# A minibinder for the helical face of a WXG100 protein

A lone tryptophan, the W of the WXG motif, sits in a loop at one end of an otherwise helical binding site. It belongs to the target, a Eubacteriales member of the family of roughly 100-residue proteins with WXG. The binder meets this surface with two helices, two strands and their connecting loops. All structures and binding effects described here come from computation, not experiment.

Target sequence: MSESVIRKLDTSKMDAAIKAFSEGVKEYNNIRTTVKLATTNLFLDWSGKGRNAFEKDYEAIYIQLKDIEDILYELYNALVDGLSAYISSDEALNKKMTR

Starting binder: QNESEVEIIRIRFNGRVIEFKLSSEGGGPPPSGDKEENKKLFDELIKKLDKLEKKFVKILKLFPGAEELIEFLEELYSIAKILVKRLKNKID

The two are predicted to dock like this:
């Protein structure tokens, strides 16, 4: 219908936009990697009691930054396959939740 | 002792609930070395995240019906900036 026509008319613009999104995900990965480098350099000379607590906090933060990257990649794939499928999706919950 | 105040941020994405757990437990002694260089680097990384967020929003606006995706992405980037800022504050 009309949304199908809009998508076909702008395919070259949509391809460029999707490529720009993919490049953005790579840039996000570079940010995450830079966070790791900057933070782990601090561990080189640190041996106090608080180091273990800080290291646990860092690892949790780094994993969560990676989770965000994985979600961005899912969005990239959704853009490739068409945005409307994402809106209609009714996937199961990530965790079992009781109400 | 109050072990830790764990902040839990939940966001909803296509029927999935995504949790981010943030510990506010204090670290040990301050890290030595180039605090100013690391602080400046983290500030630059936060600015890059903000620029990326705006770039992604512009891209998503090209797709009809993307308002919910834009709100979700803005929330994702808000969390990412908080995470990097927490690391910055721990090395201050």
């Amino acid at each position: 219908m009309s949304e199908s026509v809009i998508r076909k008319l702008d395919t070259s613009k949509m391809d460029a936009a999707i490529k720009a999104f993919s490049e953005g995900v790579k840039e996000y990965n570079n940010i995450r990697t830079t966070v790791k480098l900057a933070t782990t350099n601090l561990f080189l000379d640190w041996s106090g009691k608080g180091r273990n607590a800080f290291e646990k906090d860092y690892e949790a933060i780094y994993i969560q930054l990676k989770d965000i990257e994985d979600i961005l990649y899912e969005l990239y794939n959704a853009l490739v396959d068409g945005l409307s499928a994402y809106i209609s999706s009714d996937e199961a919950l990530n965790k079992k939740m009781t109400r | 002792q109050n072990e830790s105040e764990v902040e839990i941020i939940r966001i909803r994405f296509n029927g999935r609930v995504i949790e981010f757990k943030l510990s506010s437990e204090g670290g040990g002694p301050p890290p030595s070395g180039d605090k100013e260089e690391n602080k400046k680097l983290f500030d630059e990384l936060i600015k890059k995240l903000d620029k990326l967020e705006k770039k992604f929003v512009k891209i998503l606006k090209l797709f009809p019906g993307a308002e919910e995706l834009i709100e979700f992405l803005e929330e994702l980037y808000s969390i990412a900036k908080i995470l990097v800022k927490r690391l910055k504050n721990k090395i201050d």

Swaps always refer to the binder. Each mutant is built on the running best, initially the starting design, and compared with it.

## Along the target's helices

N14K/K21R/L83Q leaves predicted affinity about where it was. On the binder's second helix, Leu83 lies against the target's Ile61, Gln64 and Leu65. Glutamine keeps Ile61 and hydrogen-bonds to Gln64 but loses Leu65, perhaps an even trade. Binder position 21 bonds to the same Gln64 through backbone, which arginine preserves, while the new Lys14 only grazes the target.

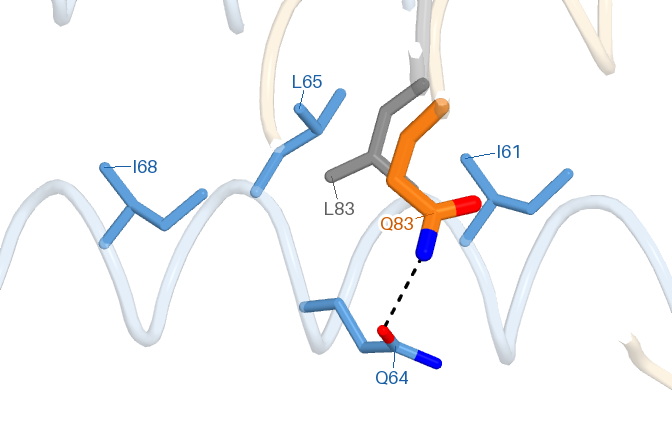
L83Q beside target Ile61, Gln64, Leu65 and Ile68, with the old side chain gray, the new one orange and target residues blue. Only one of the repeated predictions is pictured each time, with dashes for its possible hydrogen bonds; the text counts only contacts that most of the models share.

With K55F/F63W, the modelled interaction is essentially unchanged. The binder's Trp63, in a loop, keeps phenylalanine's contacts with target Met14, Leu79 and Leu83 and adds Ile18. Its Phe55 covers target Ala20 and Gly24, where lysine hardly reached. Elsewhere, binder Phe42 gains target Val35 and binder Phe56 loses target Leu72. The extra aromatic surface brings no evident net benefit.

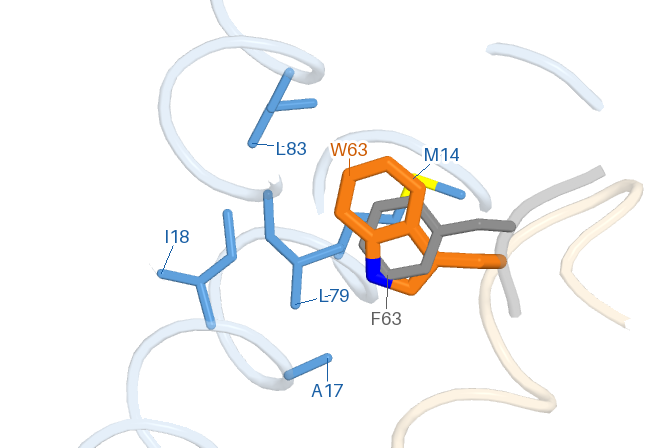
F63W with target Met14, Ala17, Ile18, Leu79 and Leu83.

F20Q/L45Y is a far poorer predicted binder. On the second strand, binder Phe20 rests against target Gln64 and Ile68, and glutamine holds neither. On the first helix, tyrosine at 45 retains target Thr34 and Val35 but loses Ile31, and the binder shifts position. Lost hydrophobic cover, crowding by the tyrosine ring, or both could be responsible.

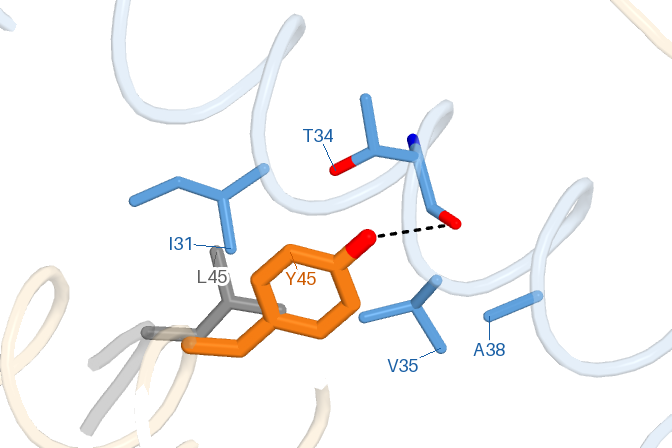
L45Y with target Ile31, Thr34, Val35 and Ala38.

## The two ends of the interface

N38T/F42Y/K90F is expected to enhance affinity and becomes the running best. The binder's Thr38 settles against target Ala38 and Leu42, where asparagine only brushed Leu42. Its Tyr42 exchanges phenylalanine's contact with target Ala38 for a hydrogen bond to Thr39. Its Phe90 gives up lysine's salt bridge to target Asp57 and lies against Ala53 and Phe54. Together they may fit the tryptophan end of the site more snugly, though their separate contributions are unknown.

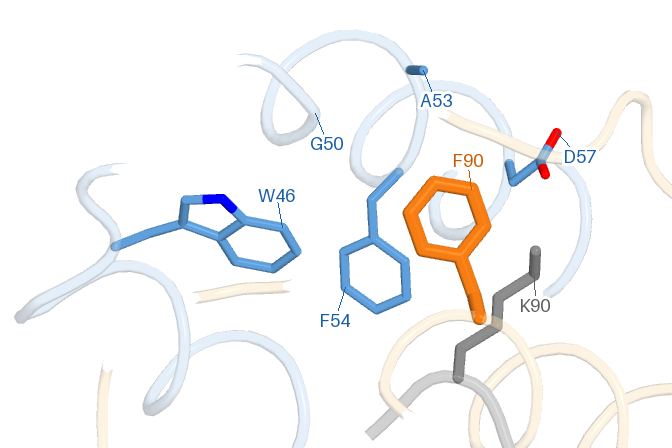
K90F with target Trp46, Gly50, Ala53, Phe54 and Asp57.

For S24T/F63I/L83Q, predicted affinity holds level. At the opposite end, binder Phe63 now touches target Met14, Ala17 and Leu79, of which the smaller isoleucine keeps only Met14. Binder Gln83 again hydrogen-bonds to target Gln64, this time retaining Leu65 but not Ile61. Threonine at 24, like serine, only skims target Asp57.

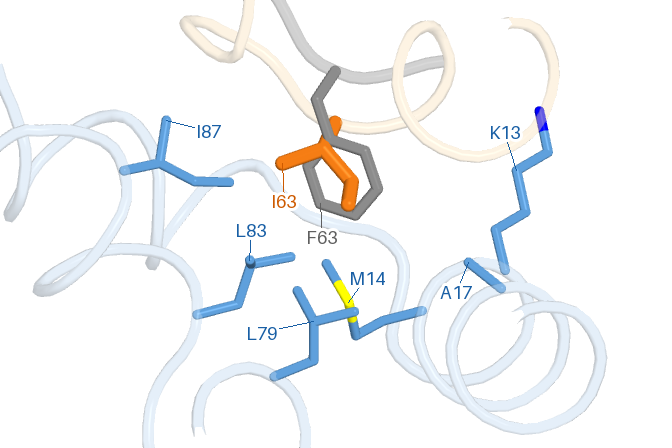
F63I with target Lys13, Met14, Ala17, Leu79, Leu83 and Ile87.

F13L/L41R/F63L makes no appreciable difference to the modelled interaction. Leucine at binder position 13 loses the ring's contacts with target Ile71, Glu74 and Leu75, and the salt bridge from binder Arg16 to Glu74 disappears. The binder's Leu63 makes only glancing contacts, and its Arg41 keeps target Ala38 but not Thr34. The contacts do not explain why these losses cost so little.

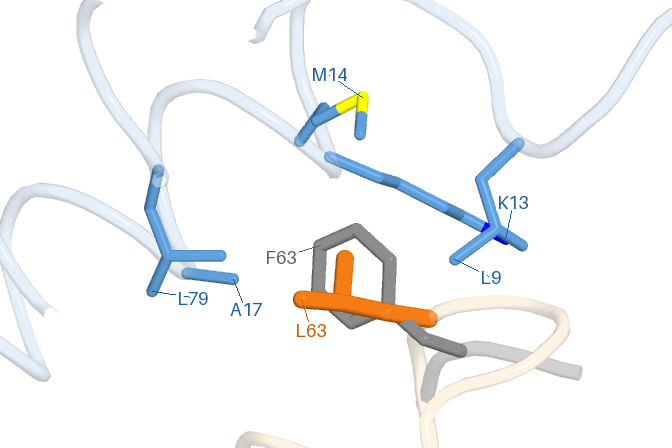
F63L with target Leu9, Lys13, Met14, Ala17 and Leu79.

Under E25R/P31V/A80R, predicted affinity falls sharply. The mutant cannot be placed reliably on the target, so its contacts are unknown. Beforehand, binder Pro31 rests against the motif tryptophan, target Trp46, and binder Glu25 lies near target Asp57. Binder Ala80 lightly touches target Tyr28, Leu65 and Ile68. Forcing a long, charged arginine into that hydrophobic space is a plausible cause, as is losing the proline's rigidity.

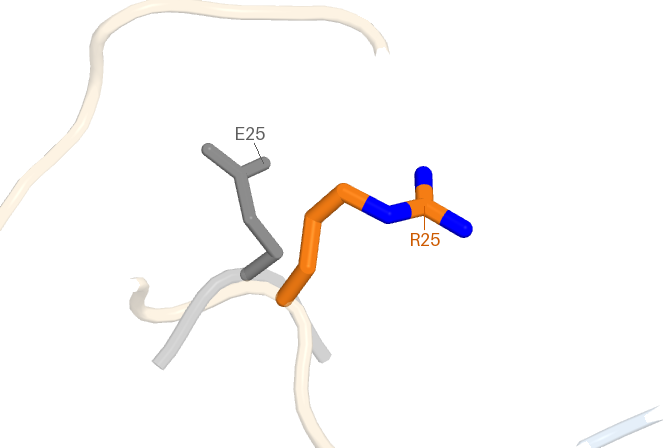
E25R, with the mutant laid onto the earlier design's pose and no target residue close enough to draw.

## The first helix and its surroundings

G33R/K35R/Y42W is neither a better nor a poorer predicted binder. Tryptophan at binder position 42 replaces the hydrogen bond to target Thr39 with packing against Thr39 and Phe54, suggesting that this bond is replaceable. The binder's Arg33 just reaches target Asp45, its Arg35 finds no lasting partner, and its Phe13 loses target Ile71.

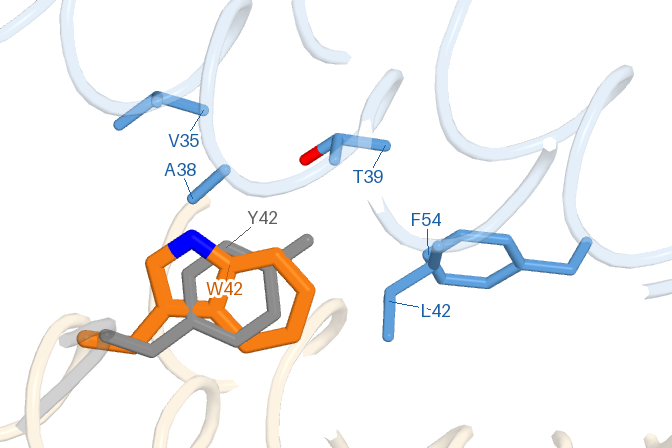
Y42W with target Val35, Ala38, Thr39, Leu42 and Phe54.

G26V/L41E is not expected to alter affinity noticeably. Binder loop position 26 stays clear of the target as either residue. Glutamate at 41 keeps leucine's contact with target Ala38 and drops Thr34. Tolerance of both charges here suggests an edge position, where a charged tip can remain in water.

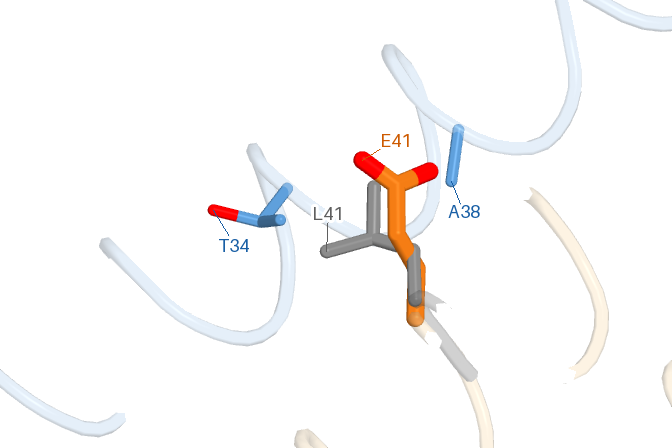
L41E with target Thr34 and Ala38.

Predicted affinity is similarly steady with F20W/L41F. Binder Phe20 spans target Gln64, Asp67 and Ile68, whereas the larger tryptophan keeps only Gln64. Phenylalanine at 41 touches target Ala38 but not Thr34, and binder Leu69 loses target Leu75. Bigger rings evidently add no grip at these positions.

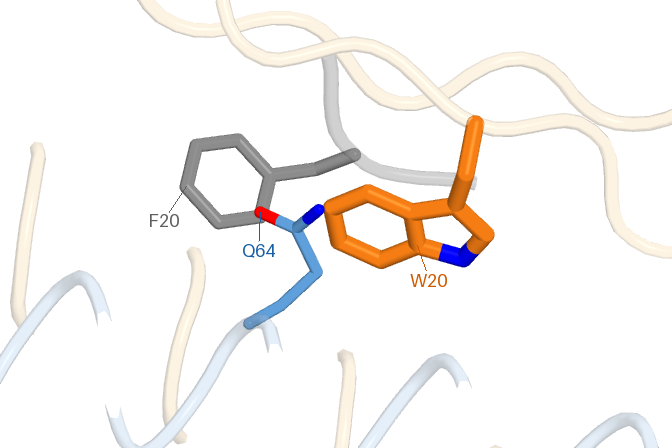
F20W beside target Gln64, with the old binder laid onto the new pose.

## The second helix and its neighbours

L45K/Y77D/L83K leaves the modelled interaction about as strong as before. The binder's Lys45 keeps all of leucine's partners, target Ile31, Thr34 and Val35, presumably through its flexible hydrocarbon stem. Its Lys83 lies along target Ile61 and Gln64 and hydrogen-bonds to the latter, but misses Leu65. Aspartate at 77 abandons tyrosine's contacts with target Tyr28 and Leu72, and binder Phe13 loses target Ile71, without an evident penalty.

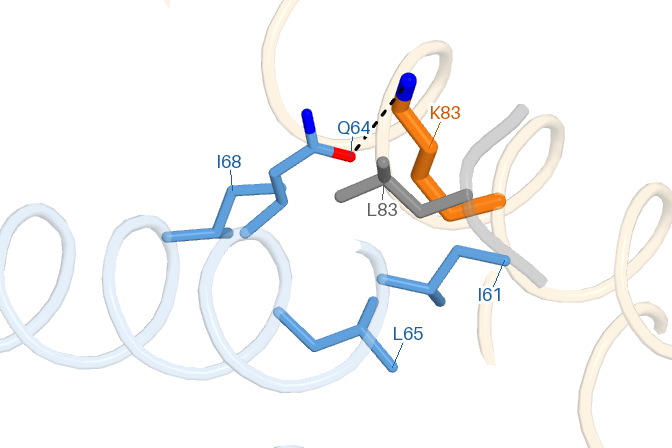
L83K with target Ile61, Gln64, Leu65 and Ile68.

S32A/L83F is a comparable predicted binder to the running best. Phenylalanine at 83 meets the same target residues as leucine: Ile61, Gln64 and Leu65. The position appears to have room for a ring without rewarding it. Binder Ala32 adds only a faint touch on target Asp45.

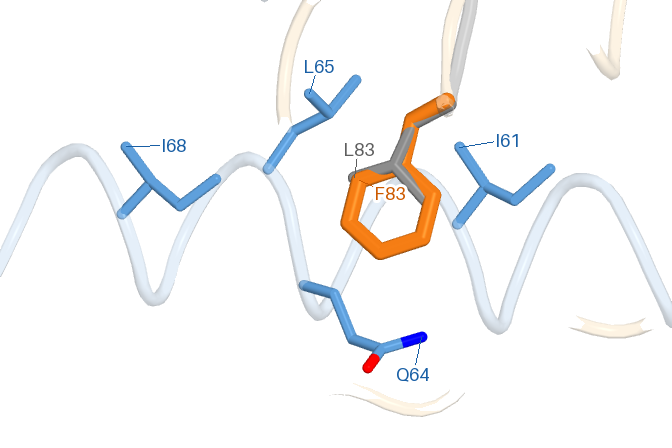
L83F with target Ile61, Gln64, Leu65 and Ile68.

With E25K/Y77V/L87F, predicted affinity scarcely moves. The binder's Phe87 keeps target Tyr58 and Ile61, loses Phe54, and reaches Val35 and Leu65. Neither its Val77 nor its Lys25 holds a contact. Other binder residues gain target Leu72 and Ile61 while losing Ala38 and Phe54, so packing seems mostly redistributed. The tolerated positive charge at 25 also argues against charge reversal alone explaining the E25R/P31V/A80R result.

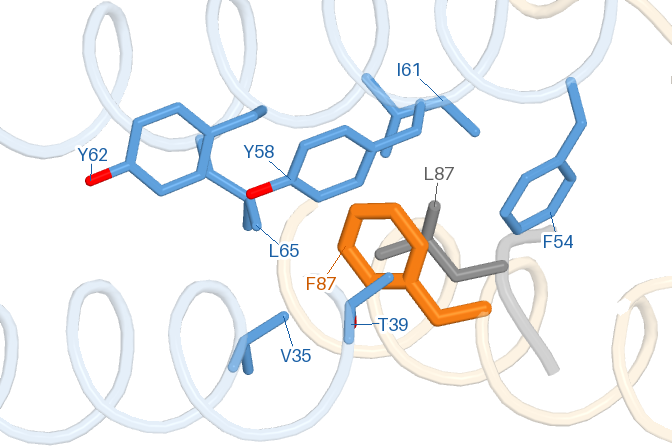
L87F with target Val35, Thr39, Phe54, Tyr58, Ile61, Tyr62 and Leu65.

I18V/F90K has little effect on the modelled interaction. The shorter valine on the binder's second strand no longer reaches target Ile71. Restoring lysine at 90 gives up target Ala53, keeps Phe54 and recovers the salt bridge to Asp57. Ring packing and ion pairing may be comparable options here, which cautions against crediting Phe90 alone for the earlier gain.

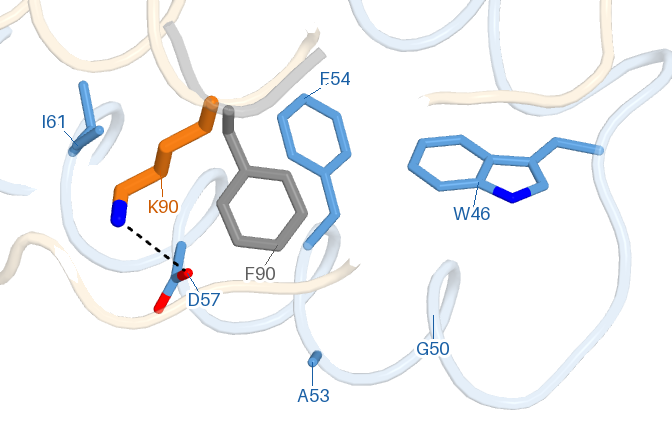
F90K with target Trp46, Gly50, Ala53, Phe54, Asp57 and Ile61.

With K35R/L83Q, the modelled interaction gets stronger, and this mutant becomes the running best. Binder Gln83 now keeps all of leucine's partners, target Ile61, Gln64 and Leu65, while adding the hydrogen bond to Gln64. Binder Arg35, like lysine, only brushes target Leu42. A polar bond gained without sacrificing packing is an appealing explanation, but each swap has appeared in mutants with no predicted gain, so neither earns sole credit.

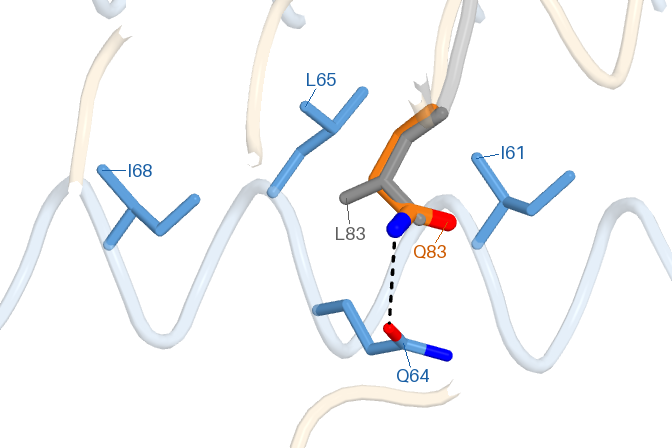
L83Q with target Ile61, Gln64, Leu65 and Ile68.

L41E/N89D leaves predicted affinity much the same. Glutamate at binder position 41 again keeps target Ala38 and loses Thr34. Position 89 has no persistent partner as either asparagine or aspartate, consistent with a side chain facing solvent.

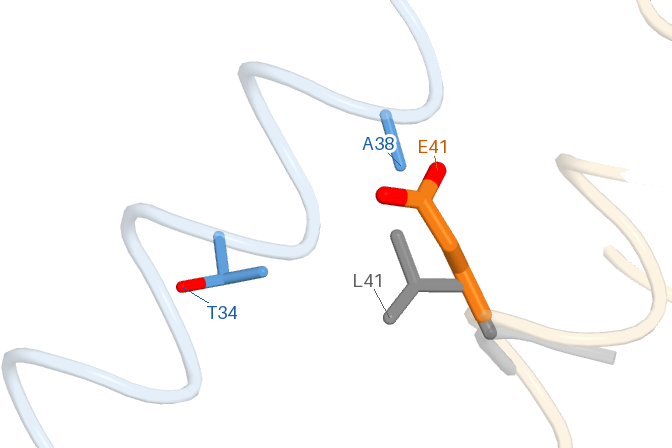
L41E with target Thr34 and Ala38.

## The whole interface

The overall best carries K35R/N38T/F42Y/L83Q/K90F. It is a far better predicted binder than the starting design, and its interface is modelled with confidence.

Final binder: QNESEVEIIRIRFNGRVIEFKLSSEGGGPPPSGDREETKKLYDELIKKLDKLEKKFVKILKLFPGAEELIEFLEELYSIAKIQVKRLKNFID

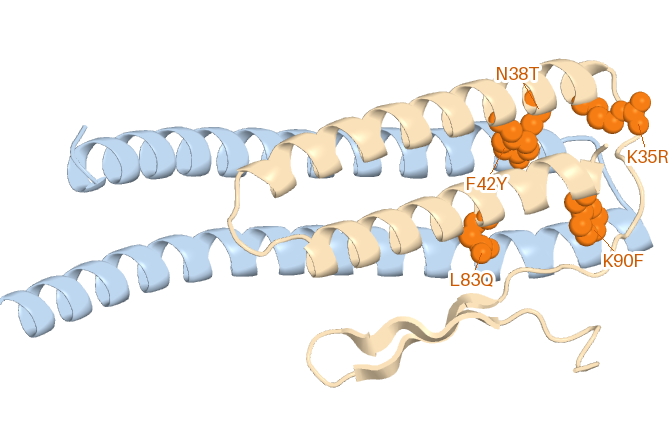
The final complex, with the target pale blue, the binder pale orange and side chains that differ from the start as orange spheres.

The predictions favor a long hydrophobic face with a few polar partners along it. On the binder's first helix, Leu45, Leu49, Leu52, Phe56 and Ile59 cover the target from Val35 back to Ala17. On the second, Phe72, Leu76 and Ile79 cover target Ile68 and Ile71, and Leu87 and Ile91 meet target Phe54. Most of these were never swapped, so their importance is inferred from contacts.

Near the tryptophan end, the favored combination is threonine at binder position 38, an aromatic residue at 42, and phenylalanine or lysine at 90, with Pro30 and Pro31 against target Trp46. At binder position 83, the favored glutamine both packs against target Ile61 and Leu65 and hydrogen-bonds to Gln64, in a design that also carries Arg35. The target's acidic Glu27, Asp57 and Glu74 pair with binder Lys55, Arg16 and Arg86, the arginines serving Glu74 and Asp57 respectively.

Binder positions 41, 63 and 77 accept varied side chains, and extra bulk alone brings no predicted gain. The models favor keeping an aromatic residue at 20, a non-aromatic chain at 45, proline at 31 and a small residue at 80. They disfavor F20Q/L45Y and E25R/P31V/A80R, although the harmful swap within each set remains unidentified.